# Reshaping a nanobody against a DUF2249 protein

The target is a DUF2249 domain-containing protein from Oceanospirillales, possibly just one domain of it.

Target sequence: MAAIELDLSELEPPQPWEQVVEQLPRLNQGDWLQLWHHRDPIPLWGLLDRLQLQYRCLARETLSPALAATLGNPPSRARYWVLVWNPADPVVAEQCLALLSR

Starting nanobody: QVQLQESGGGLVQAGDSLRLSCTTSGSPLFLYSMGWFRQAPGEEREFGASIDTDGSTDYADSVKGRFTISRDNAKNTVYLQMNSLKAEDTAVYYCAALIPGYSLSLGEVHYWGQGTQVTVSS

The predicted pose of the binder on its target:
């Protein structure tokens, strides 16, 4: 049970999509996804909705000080942080909601 | 990465029907908008048909009413049913895949198959 951490902030299509898709099987295995992106990844939301995954997208400047301290230094071009998890896994869901409460 | 393999091409007579298949591997089909392009000898590759993730389709005017694109996500296969074939349909047919939200145009296709030859004799 671990965070999958992706820095997509320097990538161009289709590379961000490929990296997310490559990790999707791990979301059924007790892991969750955290990613940095340089823009709002609007195309991703349709995919995640169809897969019945939950997610939150936070602009970098809206991260609480406690959450920012937990996440460490963002990549220089990152504007957004995204958390993705499988809500059918109650242990992972509890961890992700706790992370978001910081 | 998604990989695309076409099959079903061959030599047919004008007026015949033919069905092409495109099988995906490495990534599930349901993630992608899919399309068929074709390239006749000495010409540029041109759009033929597309099918989005929700099943919405679009066709080039030259094939509308004769060709039907469909997808079977459980089998990871996209089909092109080609009816009333004409000599001008002779081309290499390429399967194409695109992430949703992009236009299925020649310059924006993210993934290509290797192509399958269709030859229509008169």
């Amino acid at each position: 049970m671990a965070a999958i951490e992706l820095d997509l902030s320097e990538l161009e299509p289709p590379q961000p999509w490929e990296q997310v898709v490559e990790q999707l099987p791990r979301l059924n295995q007790g892991d969750w996804l955290q990613l940095w992106h340089h823009r709002d990844p609007i195309p991703l939301w349709g995919l995640l909705d169809r897969l019945q995954l939950q997610y939150r997208c936070l602009a970098r400047e809206t991260l609480s000080p406690a959450l920012a301290a937990t996440l460490g230094n963002p990549p220089s071009r990152a504007r957004y942080w995204v958390l993705v998890w499988n809500p059918a896994d109650p242990v992972v869901a509890e961890q992700c909601l706790a992370l978001l409460s910081r | 990465q998604v990989q695309l393999q076409e099959s079903g091409g061959g030599l047919v007579q004008a007026g015949d029907s033919l069905r092409l298949s495109c099988t995906t591997s490495g990534s599930p089909l349901f993630l992608y908008s899919m399309g068929w392009f074709r390239q006749a000898p000495g010409e540029e590759r041109e759009f033929g048909a597309s099918i989005d993730t929700d099943g919405s389709t679009d066709y080039a005017d030259s094939v509308k009413g004769r060709f039907t694109i469909s997808r079977d996500n459980a089998k990871n296969t996209v089909y092109l049913q080609m009816n009333s074939l004409k000599a001008e349909d002779t081309a290499v047919y390429y399967c194409a895949a695109l992430i949703p939200g992009y236009s299925l145009s020649l310059g924006e296709v993210h993934y290509w198959g290797q192509g399958t030859q269709v030859t229509v004799s008169s």

All structures here are modeled, so read every binding effect as a prediction rather than a measurement. Numbering is sequential along each chain.

The binder's CDR1 lies against helical target residues: F30 meets R50 and L51, L31 meets V21 and L47, and Y32 meets W17. In CDR2, T53 touches target R50. In CDR3, I99 and P100 flank target W17, Y102 and H110 rest on the target's loop prolines P13 and P14 respectively, and Y111 hydrogen-bonds to target E18.

Every change is to the binder, made on the running best, initially this design.

## 1. F30Y/P100Y

Q: Does F30Y/P100Y make the nanobody bind better?

A: No, it is predicted to bind worse, with no reliable placement. F30 loses a purely nonpolar ring beside target L51, and a bulky tyrosine replaces the rigid proline against target W17. Either could spoil the fit.

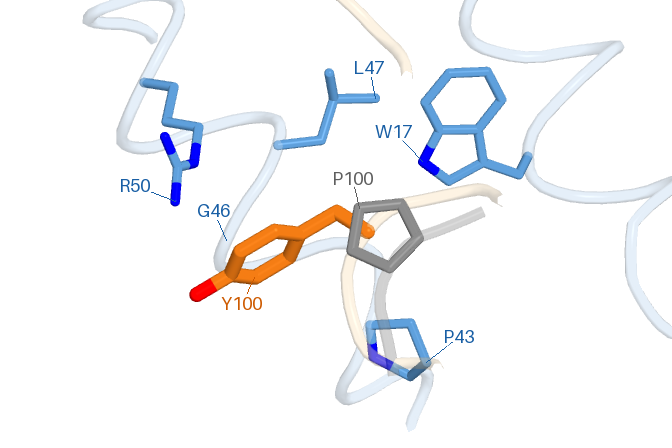
P100Y near target W17, P43 and L47, with the old side chain gray, the new orange and target residues blue. Throughout, dashed lines are the polar contacts of just the one model drawn; the text goes by what most predictions agree on, which may be fewer bonds.

## 2. P28Y/L31I/T53S

Q: With P28Y/L31I/T53S, would the binder hold on more firmly?

A: Yes, far more firmly in the prediction, and this becomes the running best. P28 had no stable contact, whereas Y28 spreads across target V21, L24, L47 and L51, a hydrophobic patch well suited to an aromatic ring. I31 keeps target L47 and trades V21 for W17. S53 lets go of target R50, while F30 moves from L51 onto L47 and R50. Covering that patch plausibly helps, though no change is tested alone.

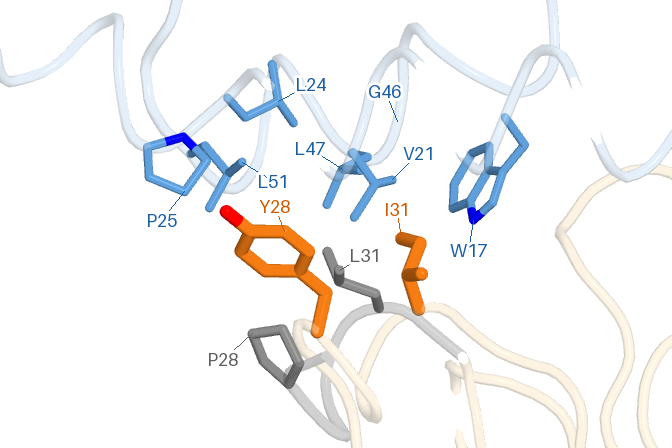
L31I and P28Y with target W17, V21, L24, L47 and L51.

## 3. F30V/I99F

Q: Is F30V/I99F a stronger or weaker binder than the running best?

A: A far weaker one by prediction, and its position is uncertain. Valine may fall short of target L47 and R50, while phenylalanine may crowd the spot I99 fills between target P14 and W17.

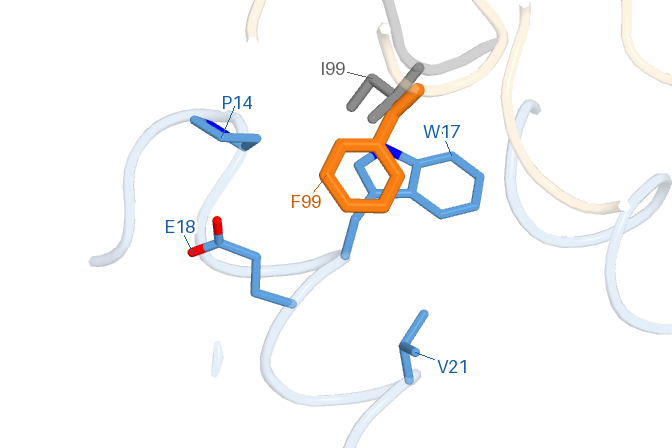
I99F with target P14, W17 and E18.

## 4. Y28I/F30L/I31F/Y111N

Q: Does Y28I/F30L/I31F/Y111N still hold on as well?

A: No, it is modeled to hold less well, and the binder shifts. I28 leaves the hydrophobic patch, and N111 gives up target P14 and E18. L30 moves to target L51, and F31 lies against V21 and L47, its backbone hydrogen-bonding to W17. New hydrogen bonds from S53 to target R50 and H110 to target E18 apparently cannot repay the lost aromatic contacts.

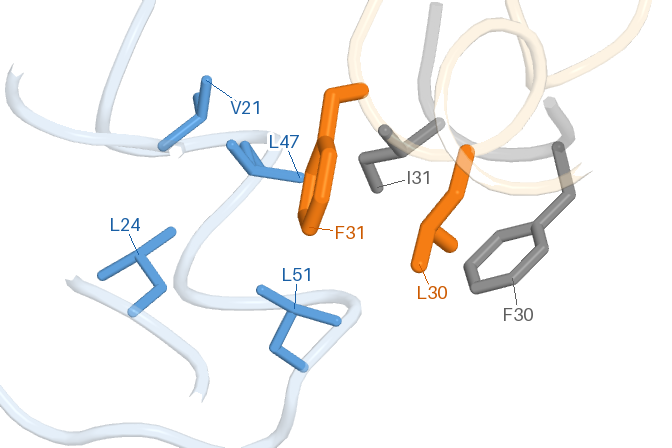
I31F and F30L with target V21, L47 and L51, the old binder overlaid on the new pose.

## 5. F30L/I31V/I99V/Y102D

Q: Does F30L/I31V/I99V/Y102D improve recognition of the target?

A: No, predicted recognition worsens sharply, leaving no trustworthy pose. Smaller side chains probably loosen the fit around target W17 and L47, and charged aspartate is a poor substitute for a ring against target P13.

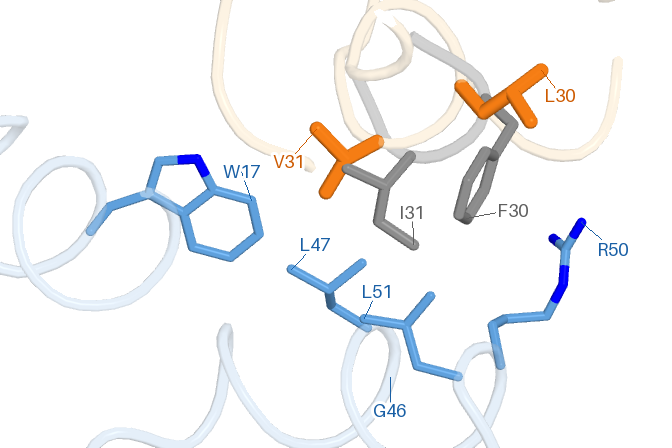
I31V and F30L, overlaid on the earlier pose, with target W17, L47 and R50.

## 6. F30L/I31Y/I99V/Y111F

Q: Good or bad for binding: F30L/I31Y/I99V/Y111F?

A: Very bad, the prediction says, with no settled placement. F111 lacks the hydroxyl that can bond to target E18, and Y31 may crowd target W17 and L47. The mutant also repeats F30L/I99V, so the cause stays open.

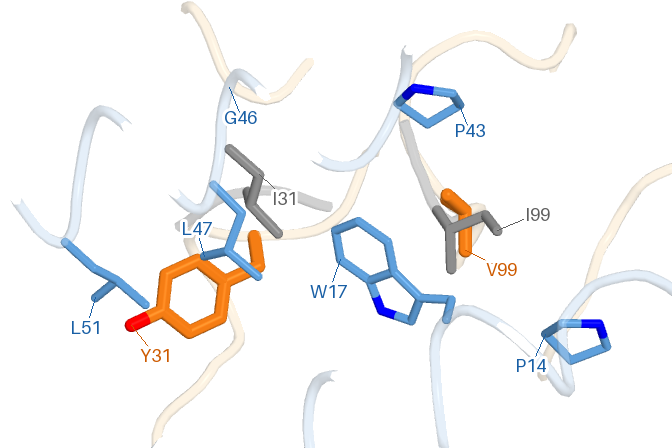
I31Y and I99V, overlaid on the earlier pose, with target P14, W17 and L47.

## 7. Y32I/Y102L

Q: Does Y32I/Y102L raise binding?

A: No, computed binding falls steeply and the pose is doubtful. Y32 both touches and hydrogen-bonds to target W17, and isoleucine's side chain cannot make such a bond. L102 removes the flat ring from target P13, and prolines often favor aromatic partners.

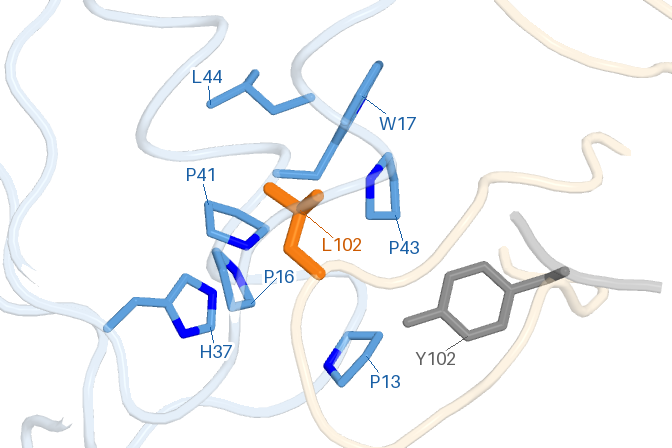
Y102L, overlaid on the earlier pose, with target P13, W17 and P43.

## 8. Y28V/I99V/Y111F

Q: Would Y28V/I99V/Y111F give a firmer grip?

A: No, the expected grip is far weaker, without a dependable pose. Valine likely cannot span target V21, L24, L47 and L51 as Y28 does. The other changes trim a carbon beside target W17 and the hydroxyl beside E18.

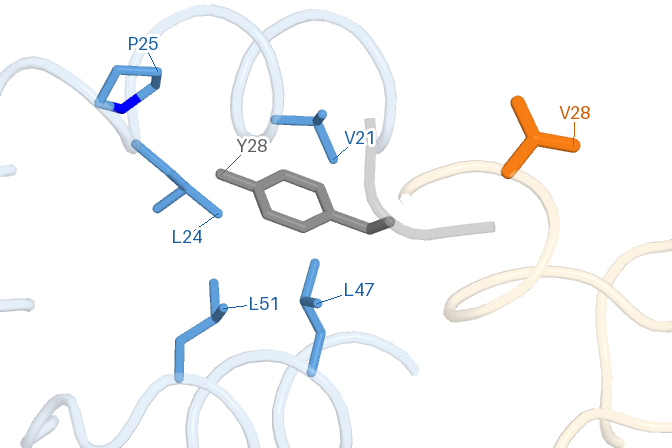
Y28V, overlaid on the earlier pose, with target V21, L24, L47 and L51.

## 9. Y28N/Y32W/Y102R/Y111G

Q: Which describes Y28N/Y32W/Y102R/Y111G: stronger or weaker?

A: Predicted to be far weaker, and not placed with confidence. Tyrosines disappear from the hydrophobic patch and from target W17, P13 and P14. Polar asparagine, charged arginine and bare glycine are unlikely to replace their broad surfaces, and tryptophan may be too large.

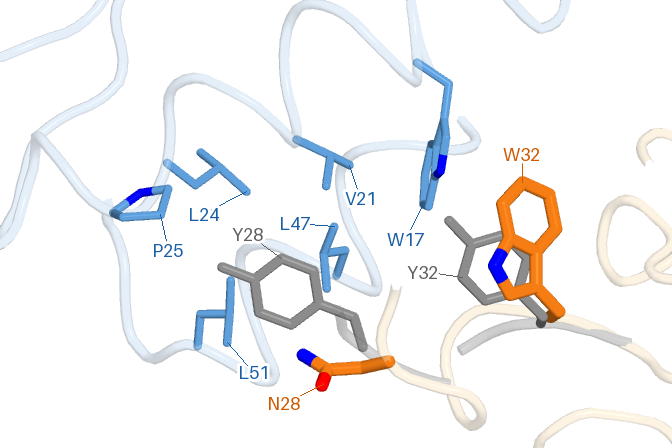
Y28N and Y32W, overlaid on the earlier pose, with target W17, V21, L24 and L47.

## 10. S56N/S105R

Q: Does S56N/S105R hold on as well as before?

A: Yes, and even better in the model, making it the running best. Neither position, 56 in CDR2 or 105 in CDR3, touches the target consistently before or after. The contacts do not explain the gain.

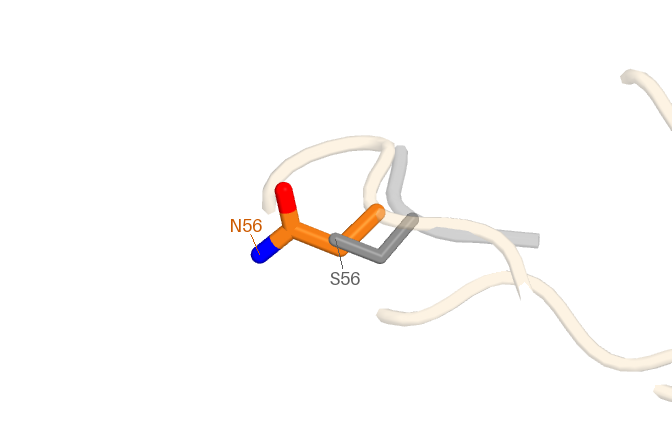
S56N, with no target residue near enough to draw.

## 11. F30L/I31T/Y32F/S53R

Q: Does F30L/I31T/Y32F/S53R confer better recognition?

A: No, computed recognition is far worse and the pose unresolved. L30 and T31 offer target L47 less nonpolar surface, and F32 lacks a hydroxyl for target W17. Where S53 only grazes target R50, arginine could repel it.

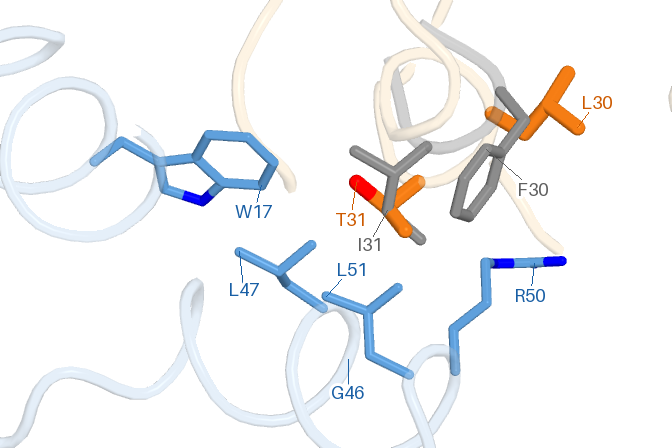
I31T and F30L with target W17, L47 and R50.

## 12. G101V/Y102F

Q: Is G101V/Y102F good or bad for binding?

A: Very bad, by prediction. V101, like the glycine before it, finds no lasting partner, and F102 loses the tyrosine's contact with target P13. Valine restricts the backbone more than glycine, so CDR3 may sit differently in this mutant.

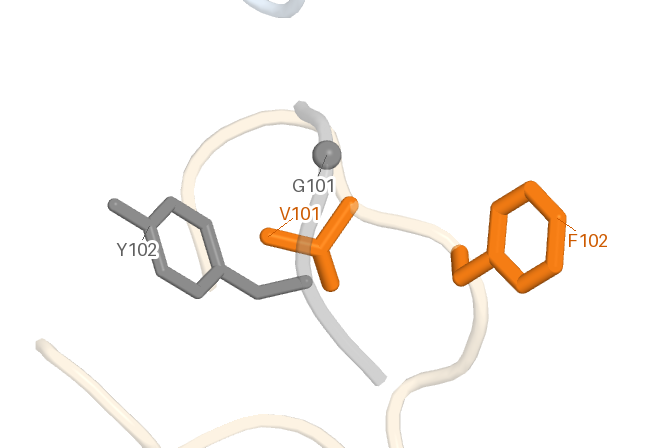
Y102F and G101V, the old binder overlaid on the new pose, with no target residue near enough to draw.

## 13. L98I/G101V/Y102F

Q: Does L98I/G101V/Y102F bind better than the running best?

A: No, it is predicted to bind worse, though the drop is smaller than without L98I. V101 now reaches target I42 and P43, F102 keeps P13, and I99 gains P43. Position 98 stays off the target, so it may act through loop shape. These added contacts alone do not deliver a gain.

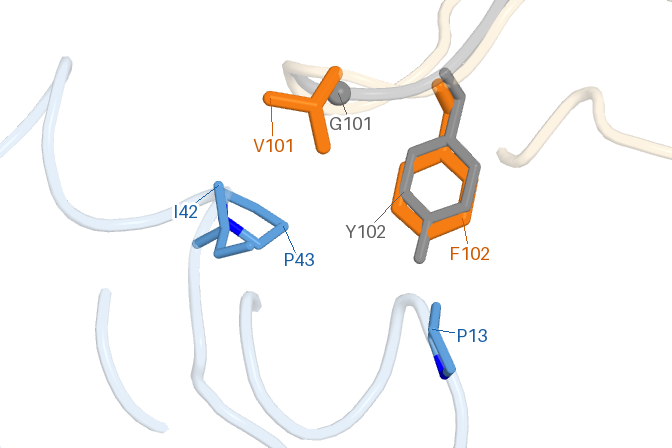
Y102F and G101V with target P13, I42 and P43.

## 14. S27I/Y28W/F30W/Y111N

Q: Had the binder carried S27I/Y28W/F30W/Y111N, would it hold more firmly?

A: No, far less firmly in the model, with no clear placement. S27 only brushes target V21. Enlarging it alongside two tryptophans may overfill the surface around target L47, while N111 removes the ring from P14 and E18.

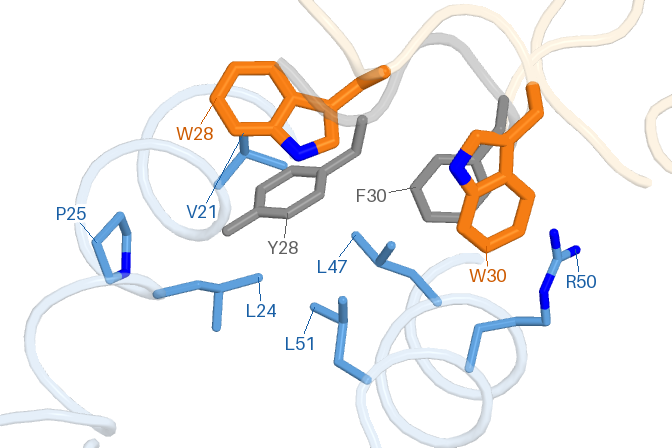
Y28W and F30W, overlaid on the earlier pose, with target V21, L47, R50 and L51.

## 15. Y28F/F30Y/Y102L

Q: Is Y28F/F30Y/Y102L the stronger binder or the weaker?

A: Much the weaker, by prediction, and its pose is unreliable. The CDR1 changes merely move a hydroxyl between the rings flanking target L47, while L102 again takes the ring from target P13. F30Y and Y102L each appear in an earlier weakened mutant, but neither is isolated.

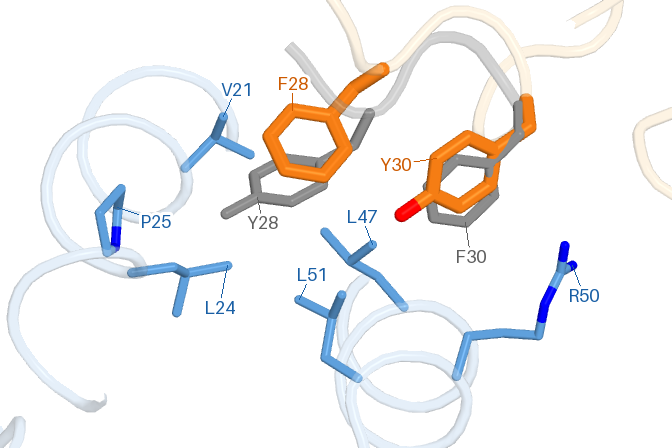
Y28F and F30Y, overlaid on the earlier pose, with target V21, L24, L47 and R50.

## 16. H110R/Y111D

Q: Does H110R/Y111D keep its hold on the target?

A: No, its predicted hold is far poorer, with no convincing pose. Both rings against target P14 give way to charged side chains, and aspartate probably repels target E18, the tyrosine's hydrogen-bond partner.

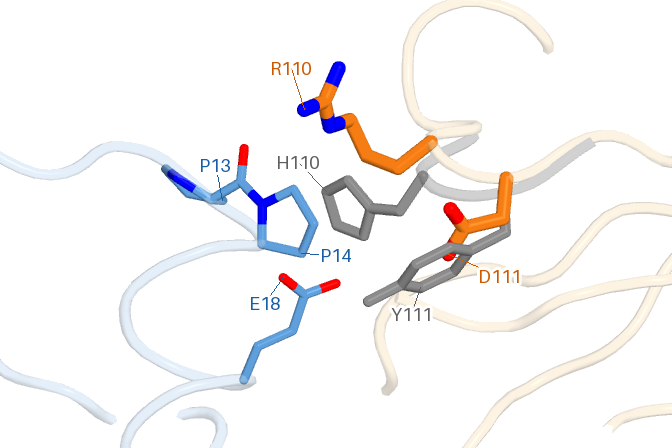
H110R and Y111D, overlaid on the earlier pose, with target P13, P14 and E18.

## 17. L98I/G101V/Y102F/L106S

Q: Does L98I/G101V/Y102F/L106S improve recognition?

A: Yes, predicted recognition improves, and it becomes the running best. V101 and I99 gain target P43, a nonpolar partner that suits them, and F102 keeps P13. Only L106S separates this from mutant 13, so it tips the balance in this background. Yet positions 98 and 106 stay off the target, and the contacts do not show why.

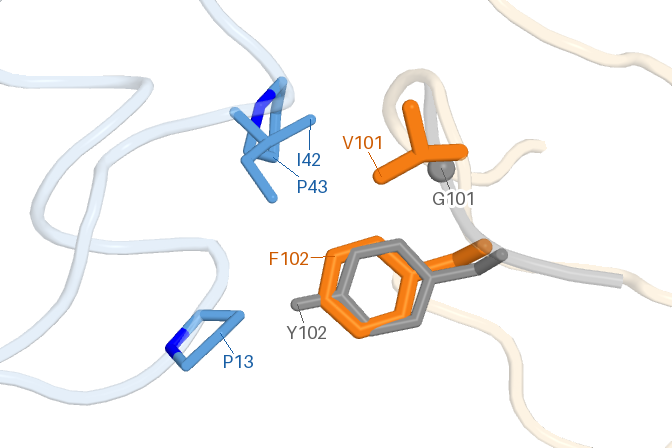
Y102F and G101V with target P13, I42 and P43.

## What the target wants

The best design combines mutants 2, 10 and 17. It is predicted to bind far better than the start, with a confidently modeled interface.

Final sequence: QVQLQESGGGLVQAGDSLRLSCTTSGSYLFIYSMGWFRQAPGEEREFGASIDSDGNTDYADSVKGRFTISRDNAKNTVYLQMNSLKAEDTAVYYCAAIIPVFSLRSGEVHYWGQGTQVTVSS

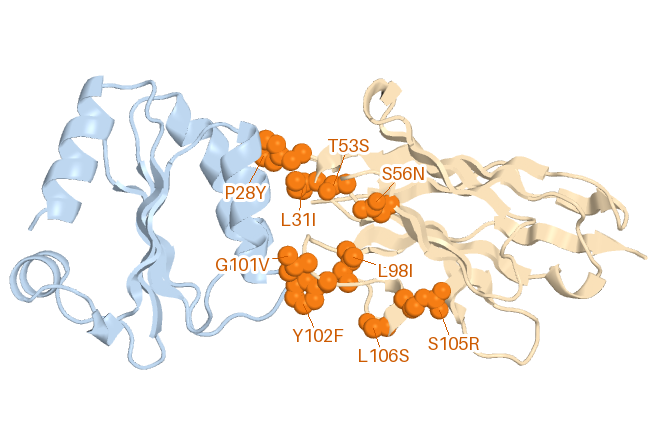
The final complex, target pale blue and binder pale orange, with side chains that differ from the start as orange spheres.

In CDR1, the predictions favor Y28 across the target's V21, L24, L47 and L51, F30 against L47 and R50, a mid-sized hydrophobic I31 between W17 and L47, and Y32 hydrogen-bonded to W17.

In CDR3, they favor compact nonpolar I99, P100 and V101 around target W17 and P43, an aromatic ring at 102 for target P13, and H110 and Y111 on target P14, with the tyrosine bonding to E18. V101 and F102 pay off only when accompanied by I98 and S106. Away from the interface, the N56/R105 pair is also favored.

Most changes come in groups, so single-position preferences remain inferences. Still, the predictions argue against shrinking or enlarging the interface rings, putting charges against the target's prolines, or stripping Y32 and Y111 of their hydroxyls.